Side-chain preferences of an antibody Fv at a cysteine-rich bacterial target

A histidine set between a proline and a cysteine, in a short Cys-Pro-His-Cys segment, is the most distinctive residue of the site considered here. It belongs to the target, a CPXCG motif-containing cysteine-rich protein from Alteromonadaceae. A second cysteine-bearing loop and the adjoining strands complete the site, and the binder is an antibody Fv. All structures and binding effects described here are computed and would need confirmation by experiment.

Target sequence: MNATLEQEYLCPHCSHINAIELDTHREMYREKYTTCDKCGSHLEVVPADGIGEKINLIVSLASSDIALR

Starting design: VH: QVQLQQWGAGLLKPSETLSLTCAVYGGSSTRYSESWIRQPPGKGLEWIGEIFPNGHINYNPSLKSRVTMSVDTSKNQFSLKVSSVTAADTAVYFCAREEVGPEYSDVWGKGTTVTVSS VL: QSVLTQPPSASGTPGQRVSISCSGSSSNIGRNLVWWYQQLPGTAPKLLIFLNNKRPSGVPDRFSGSKSGTSASLAISGLRSEDEADYYCAAWDKSLSGSVFGTGTKVTVL

The two are predicted to dock like this:
């Protein structure tokens, strides 16, 4: 059974709280692309190890090439 | 500091198009949004919509079919149009600009009173 | 109608503490941050609280905000006559893809 968790992160443009579902075993250190619910910015989200056993999300604005659908 | 100056026609007949403009002075952040809010006489605030620097717009779903927001970046201005107005559109209309930066700011215009004759 | 419900009025005497509730849902306050605005008679709203509990520069520390579950609260301690105004909460609503304001609370200083 897959263990997916909803993780919250701030949009780097508008500070809106967004959420993303992660498979913490399979998706660690792999970029995921999504869009901010509020401002529509295209985002790159990279799960990484945080302090202790927490997941840390590294969030940045995606390049325009990757933002193409 | 951000300052807003707003203007537009204040007296309309039913079915006309409301057109309002807001000029932005002193904006300093690339992380901002610009919005319109209205307040019917004696009533509460109603959010109309917001526009972001990347061109993304959110509209109040109840108004979306009649509302258009736009920007003129060369003049640092943003605008609201409301088509097919009725007496229900009578309100004070405010523009506002939110900036996210080292200090957070949320600045409102003084408002434009719009009356739609019945 | 509005998705954020506030009491229509609240009152106190100078020096008292007044609290204003803002009741929402999981699609707005339950997932998102809360703003509070003060509107003095005849003026535009002014931001009092952003991000649930932060005050902009120039807002006295007798104004405070909090959030629990799907509800938020604005507290005014040391009530003063100049606090007589309308107060609105606001939040993003994910289901509507838009911001919503509370119904508003008129605070009267007795």
């Amino acid at each position: 059974m897959n263990a997916t968790l909803e993780q919250e992160y701030l949009c780097p443009h508008c500070s809106h709280i967004n959420a993303i579902e992660l498979d913490t075993h399979r998706e660690m250190y792999r970029e995921k692309y999504t869009t901010c619910d509020k401002c529509g910015s295209h985002l790159e989200v990279v799960p990484a190890d945080g302090i202790g056993e927490k997941i840390n999300l590294i969030v940045s604005l995606a390049s325009s090439d990757i933002a193409l659908r | 500091q951000v300052q807003l100056q707003q203007w537009g026609a204040g007296l309309l007949k039913p079915s006309e198009t409301l057109s309002l403009t807001c000029a932005v002075y002193g904006g300093s952040s690339t992380r901002y949004s610009e919005s319109w809010i209205r307040q019917p006489p004696g009533k509460g605030l109603e959010w109309i919509g917001e526009i972001f620097p990347n061109g993304h717009i959110n509209y109040n779903p109840s108004l979306k079919s009649r509302v258009t927001m736009s920007v003129d970046t060369s003049k640092n201005q943003f605008s609201l149009k409301v088509s097919s107005v009725t007496a229900a559109d009578t309100a004070v209309y405010f523009c506002a600009r939110e900036e996210v930066g080292p200090e957070y700011s949320d600045v409102w215009g003084k408002g434009t009173t719009v009356t739609v004759s019945s | 109608q509005s998705v954020l419900t506030q009491p229509p009025s609240a009152s106190g005497t100078p020096g008292q503490r007044v609290s204003i509730s803002c009741s929402g849902s999981s699609s707005n306050i339950g997932r998102n941050l809360v703003w509070w605005y003060q509107q003095l008679p005849g003026t535009a709203p002014k931001l009092l609280i952003f991000l649930n509990n932060k005050r902009p520069s120039g807002v006295p520390d007798r104004f405070s905000g909090s959030k629990s579950g799907t509800s938020a609260s604005l507290a005014i301690s040391g009530l003063r006559s100049e606090d007589e105004a309308d107060y609105y909460c606001a939040a993003w609503d994910k289901s509507l893809s838009g911001s919503v304001f509370g119904t508003g609370t008129k605070v009267t200083v007795l």

Binder residues carry the prefix H: for the heavy chain or L: for the light chain, while target residues have no prefix. Numbering is sequential along each chain and follows no antibody scheme. Each trial is compared with the parent, meaning the best design up to that point.

For the L:p.Trp92Gly variant, the first trial predicts weaker binding. In the parent, this CDR-L3 tryptophan rests against His16 and Lys38, whereas the glycine variant cannot be placed reliably on the target. The likely cost is the loss of the broad indole ring, which suits both a histidine ring and the aliphatic stem of a lysine.

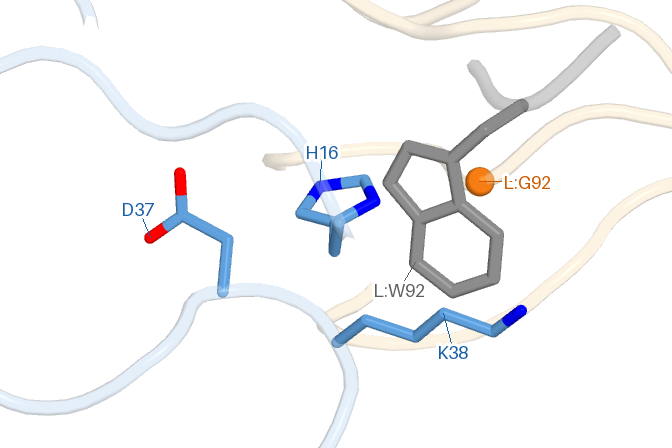
L:p.Trp92Gly near His16, Asp37 and Lys38, with the old side chain in gray, the new residue in orange and target residues in blue. These views use one predicted model apiece and draw its polar contacts as dashes; the description keeps to bonds found in a majority of the models.

If H:p.Arg31Ile is engineered into CDR-H1, the target is expected to find the Fv a looser partner. The arginine lies against His13 and hydrogen-bonds to the backbone of Pro12 and His13. No dependable binding mode emerges with isoleucine, whose short, branched side chain may be unable to follow the same path along the loop.

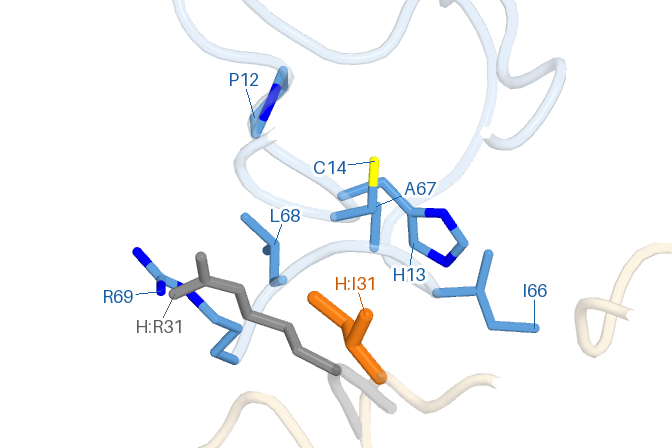
H:p.Arg31Ile beside target Pro12, His13 and Cys14 and the C-terminal residues Ile66 to Arg69.

Swapped into the parent, L:p.Gly98Ala impairs predicted binding. This CDR-L3 glycine has no persistent contact with the target, and the alanine variant's placement is uncertain, so contacts do not explain the result. The loop may need glycine's small size or backbone freedom.

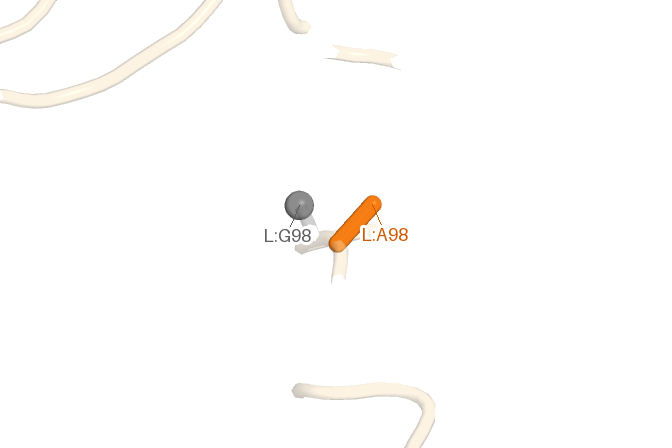
L:p.Gly98Ala, with no target residue close enough to be drawn.

For the H:p.Arg31Tyr variant, the modelled interface is weaker. Arginine's hold on Pro12 and His13 gives way to a poorly defined complex. A rigid phenol ring probably cannot reproduce the flexible reach of arginine, and the starting design remains the parent.

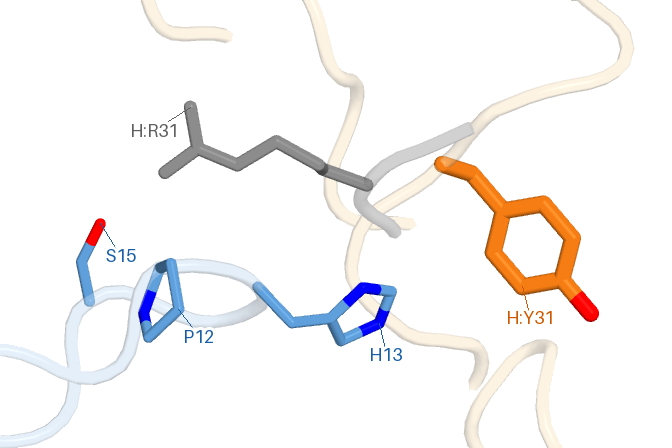
H:p.Arg31Tyr laid onto the parent's pose, near target Pro12, His13 and Ser15.

With H:p.Val100Phe built into CDR-H3, the Fv is predicted to be a tighter partner. Valine only grazes Cys14 and Ser15, while phenylalanine reaches far enough to press against Cys14. Aromatic rings associate favorably with polarizable sulfur, which may contribute to the gain. The substitution is carried forward.

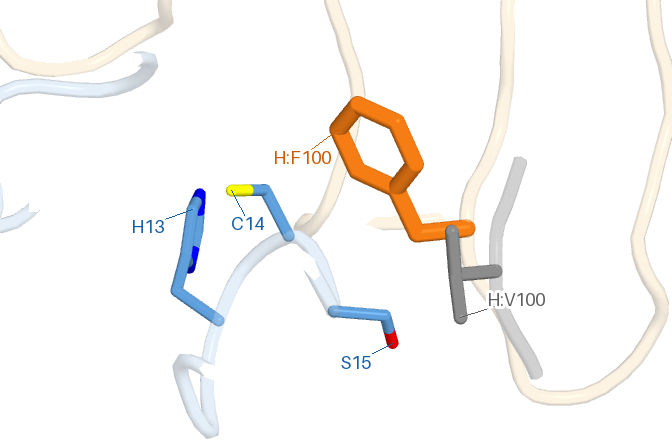
H:p.Val100Phe beside target His13, Cys14 and Ser15.

Introduced into this new parent, H:p.Phe100Tyr leaves computed binding about the same. Either ring sits against Cys14, suggesting that the aromatic surface does the work and the hydroxyl adds little. Phenylalanine stays.

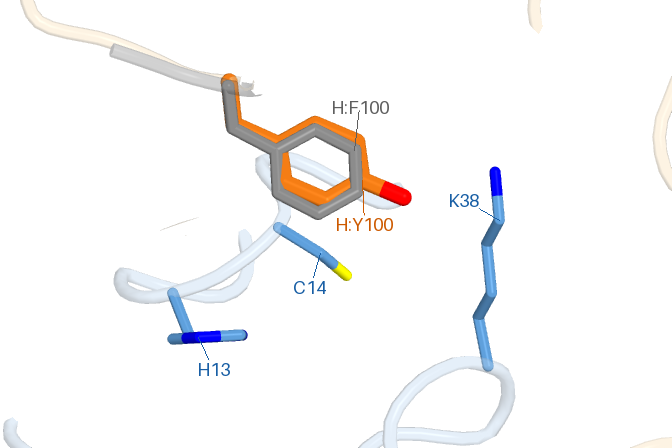
H:p.Phe100Tyr beside target His13, Cys14 and Lys38.

For the H:p.Pro53Asp variant, binding is predicted to improve. The CDR-H2 proline makes only glancing contact with His13, but aspartate forms a hydrogen bond to it. A carboxylate is a good acceptor for an imidazole NH, so this bond plausibly accounts for the improvement. The variant becomes the parent.

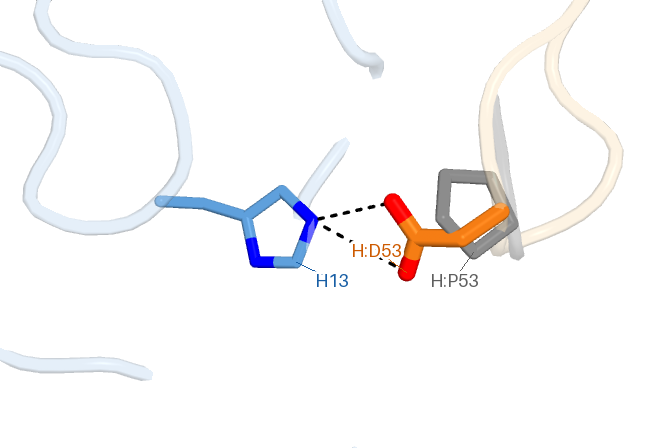
H:p.Pro53Asp beside target His13.

If H:p.Asp53Ser is then made, the target is expected to bind the Fv more loosely. The hydrogen bond disappears, and serine merely brushes His13, as proline did. This suggests that aspartate's advantage comes from its reach or charge, beyond any effect of removing proline. Aspartate is retained.

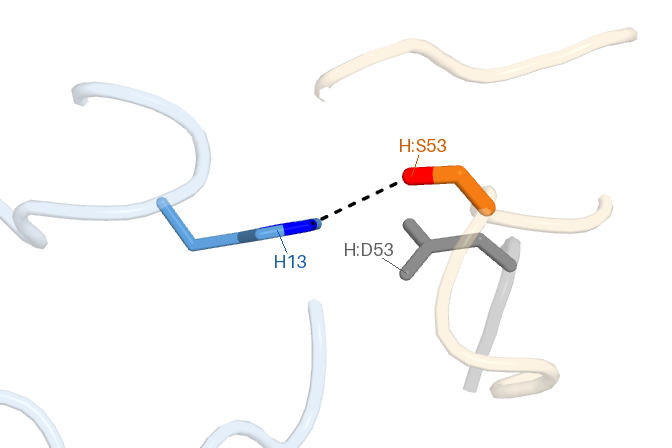
H:p.Asp53Ser beside target His13.

Placed in the parent, H:p.Arg31Met does not appreciably alter predicted binding. Methionine keeps the packing against His13 but gives up the backbone hydrogen bonds. Elsewhere, H:Phe100 gains contact with His13, and L:Asn32 settles against His16 and hydrogen-bonds to the Ile17 backbone. A long, flexible side chain thus seems acceptable without a charge, although the new contacts may be offsetting a loss. The parent keeps arginine.

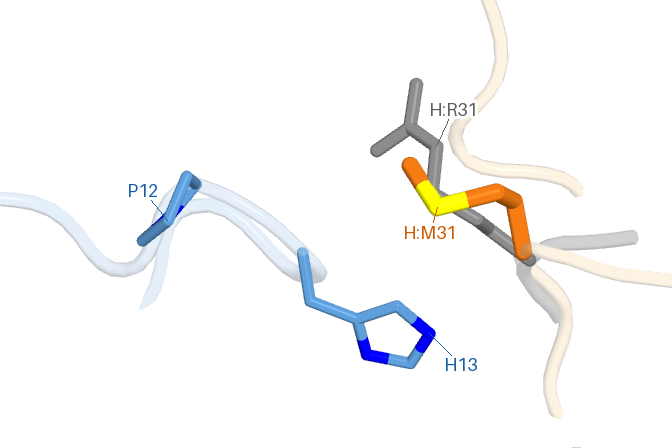
H:p.Arg31Met beside target Pro12 and His13.

For the L:p.Lys94Thr variant, computed binding is essentially unchanged. The CDR-L3 lysine forms a salt bridge with Asp37, whereas threonine makes no lasting contact with the target. The bridge apparently contributes little, perhaps because the cost of desolvating the charges cancels much of their attraction. Lysine remains in place.

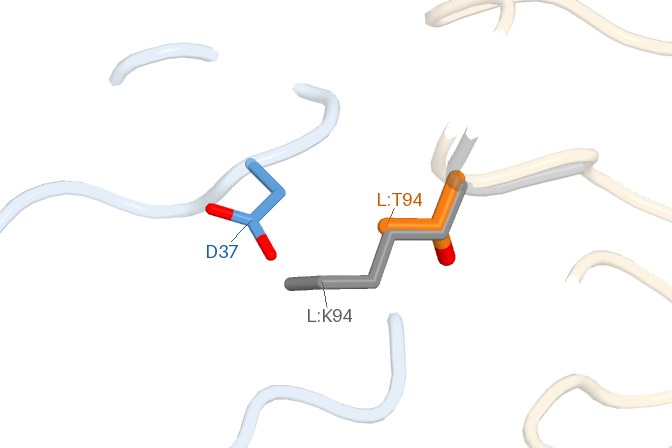
L:p.Lys94Thr beside target Asp37.

Engineering H:p.Arg31His into the binder gives a looser predicted partner. Histidine still leans on His13, but the hydrogen bonds to the Pro12 and His13 backbone are gone. Since methionine also lacks those bonds and is tolerated, their loss is unlikely to be the whole explanation. Together with isoleucine and tyrosine, both tested on the starting design, the result points to a preference for a long, flexible chain over a branched or ring-shaped one.

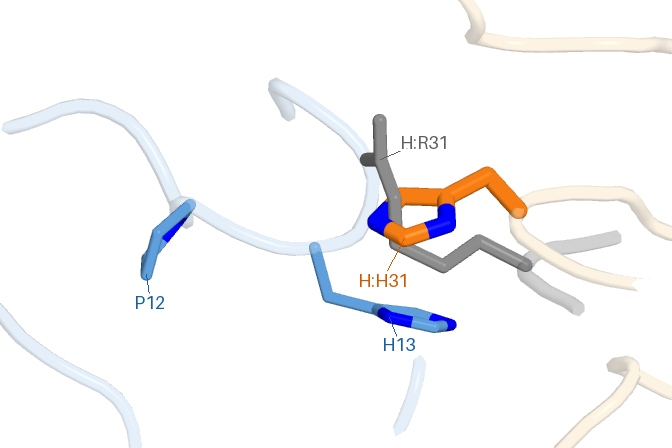
H:p.Arg31His beside target Pro12 and His13.

Swapped into CDR-L1, L:p.Arg31Thr makes no clear difference to modelled binding. This light-chain arginine pairs with Glu6 in the starting design, but in the current parent it only skims Glu6 and Ile17, and threonine keeps just the faint Ile17 contact. Meanwhile, L:Asn32 gains packing and a backbone hydrogen bond with Ile17, and L:Lys94 loses its salt bridge to Asp37. These shifts may balance, or the position may simply matter little. The substitution is not carried forward.

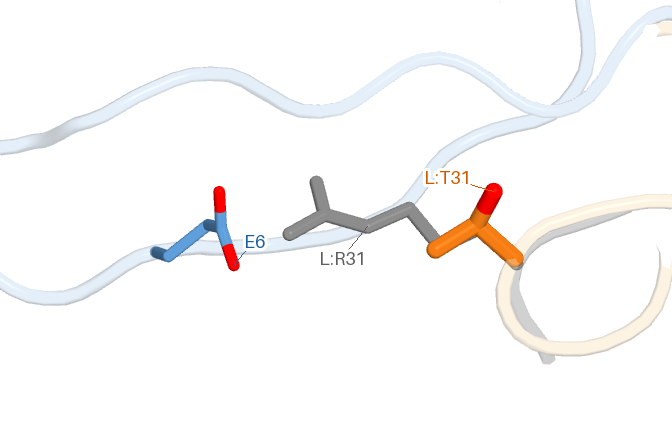
L:p.Arg31Thr beside target Glu6.

For the H:p.Phe52Glu variant, predicted binding is far weaker. The CDR-H2 phenylalanine lies across Lys38 and Cys39, and with glutamate the Fv finds no well-defined position on the target. Although a nearby lysine might seem to invite an acid, this patch appears to call for a ring that can cover its nonpolar surface.

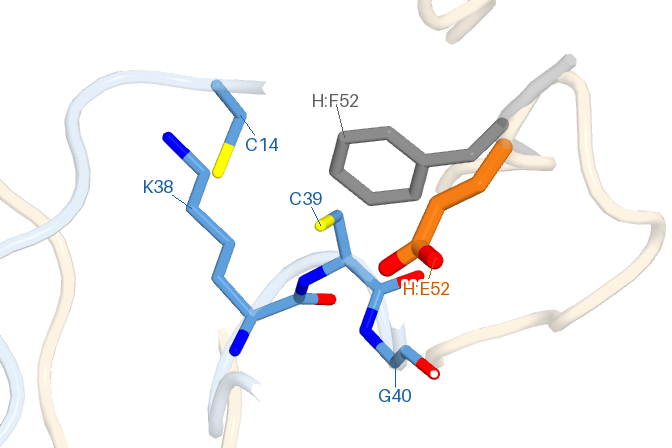
H:p.Phe52Glu laid onto the parent's pose, near target Cys14, Lys38, Cys39 and Gly40.

If L:p.Leu51Gln is introduced into CDR-L2, the target is expected to find the Fv a tighter partner. Leucine has no consistent target contact, and glutamine comes only marginally into touch with Ser15. An amide may suit this polar edge better than a hydrocarbon, but so light a contact does not fully explain the gain. The substitution is carried forward.

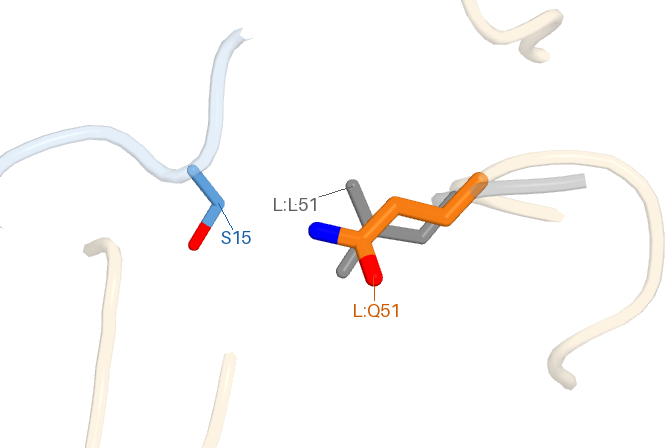
L:p.Leu51Gln beside target Ser15.

Made in the resulting parent, H:p.Phe52Tyr leaves predicted binding much as it was. Tyrosine covers Lys38 and Cys39 just as phenylalanine does, so its hydroxyl seems to be accommodated without benefit. Phenylalanine is kept.

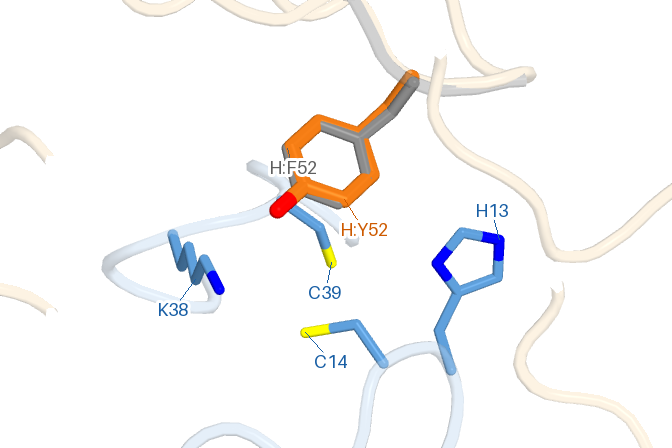
H:p.Phe52Tyr beside target His13, Cys14, Lys38 and Cys39.

For the H:p.Phe52Lys variant, computed binding is far worse. The ring that rested on Lys38 and Cys39 is removed, and no trustworthy arrangement of the complex remains. Repulsion from Lys38 could play a part, but glutamate is also very damaging while tyrosine is tolerated. The simpler inference is that this position needs an aromatic surface and accepts neither charge.

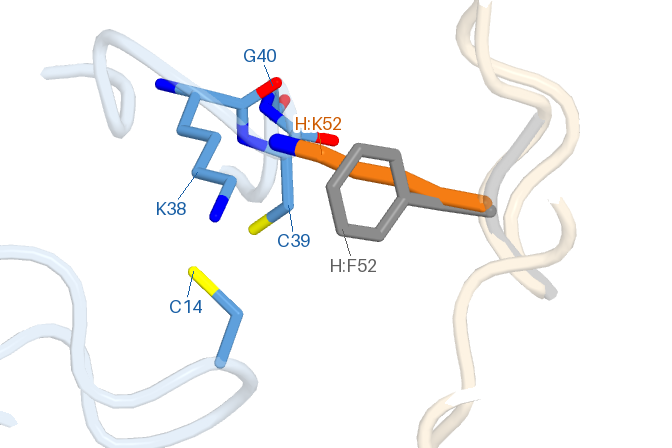
H:p.Phe52Lys laid onto the parent's pose, near target Cys14, Lys38, Cys39 and Gly40.

The best design of the series is H:p.Pro53Asp/H:p.Val100Phe/L:p.Leu51Gln. It is predicted to bind far better than the starting design, and its interface is modelled with moderate confidence.

Final design: VH: QVQLQQWGAGLLKPSETLSLTCAVYGGSSTRYSESWIRQPPGKGLEWIGEIFDNGHINYNPSLKSRVTMSVDTSKNQFSLKVSSVTAADTAVYFCAREEFGPEYSDVWGKGTTVTVSS VL: QSVLTQPPSASGTPGQRVSISCSGSSSNIGRNLVWWYQQLPGTAPKLLIFQNNKRPSGVPDRFSGSKSGTSASLAISGLRSEDEADYYCAAWDKSLSGSVFGTGTKVTVL

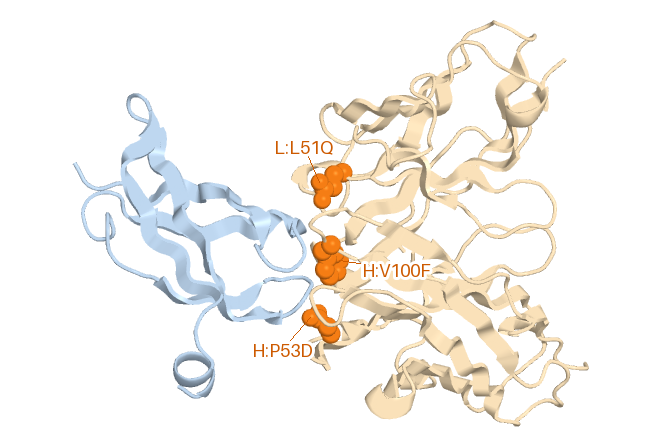
The whole final complex, with the target in pale blue, the binder in pale orange and the side chains that differ from the start as orange spheres.

Taken together, the predictions favor a binder that lays aromatic rings against the two cysteine-bearing loops. Phenylalanine or tyrosine serves at H:52, over Lys38 and Cys39, and again at H:100, over Cys14, while tryptophan at L:92 covers His16 and Lys38. Around His13, they favor aspartate at H:53 as a hydrogen-bond partner and a long, flexible arginine or methionine at H:31. Glutamine is preferred to leucine at L:51, and glycine to alanine at L:98, for reasons the contacts leave open.

In the final model, H:Asn54, H:His56 and H:Asn58 hydrogen-bond to the backbone of the Lys38–Cys39 segment, H:Asn54 also bonds to Ser41, and L:Leu33 rests on Ile17, although no trial tests these positions. The salt bridges from L:Arg31 to Glu6 and from L:Lys94 to Asp37 appear less important, since threonine is tolerated at either position in an earlier parent. The predictions argue most strongly against a charged residue at H:52, and also against removing the ring at L:92, shortening H:Asp53 to serine, or placing a beta-branched or aromatic side chain at H:31.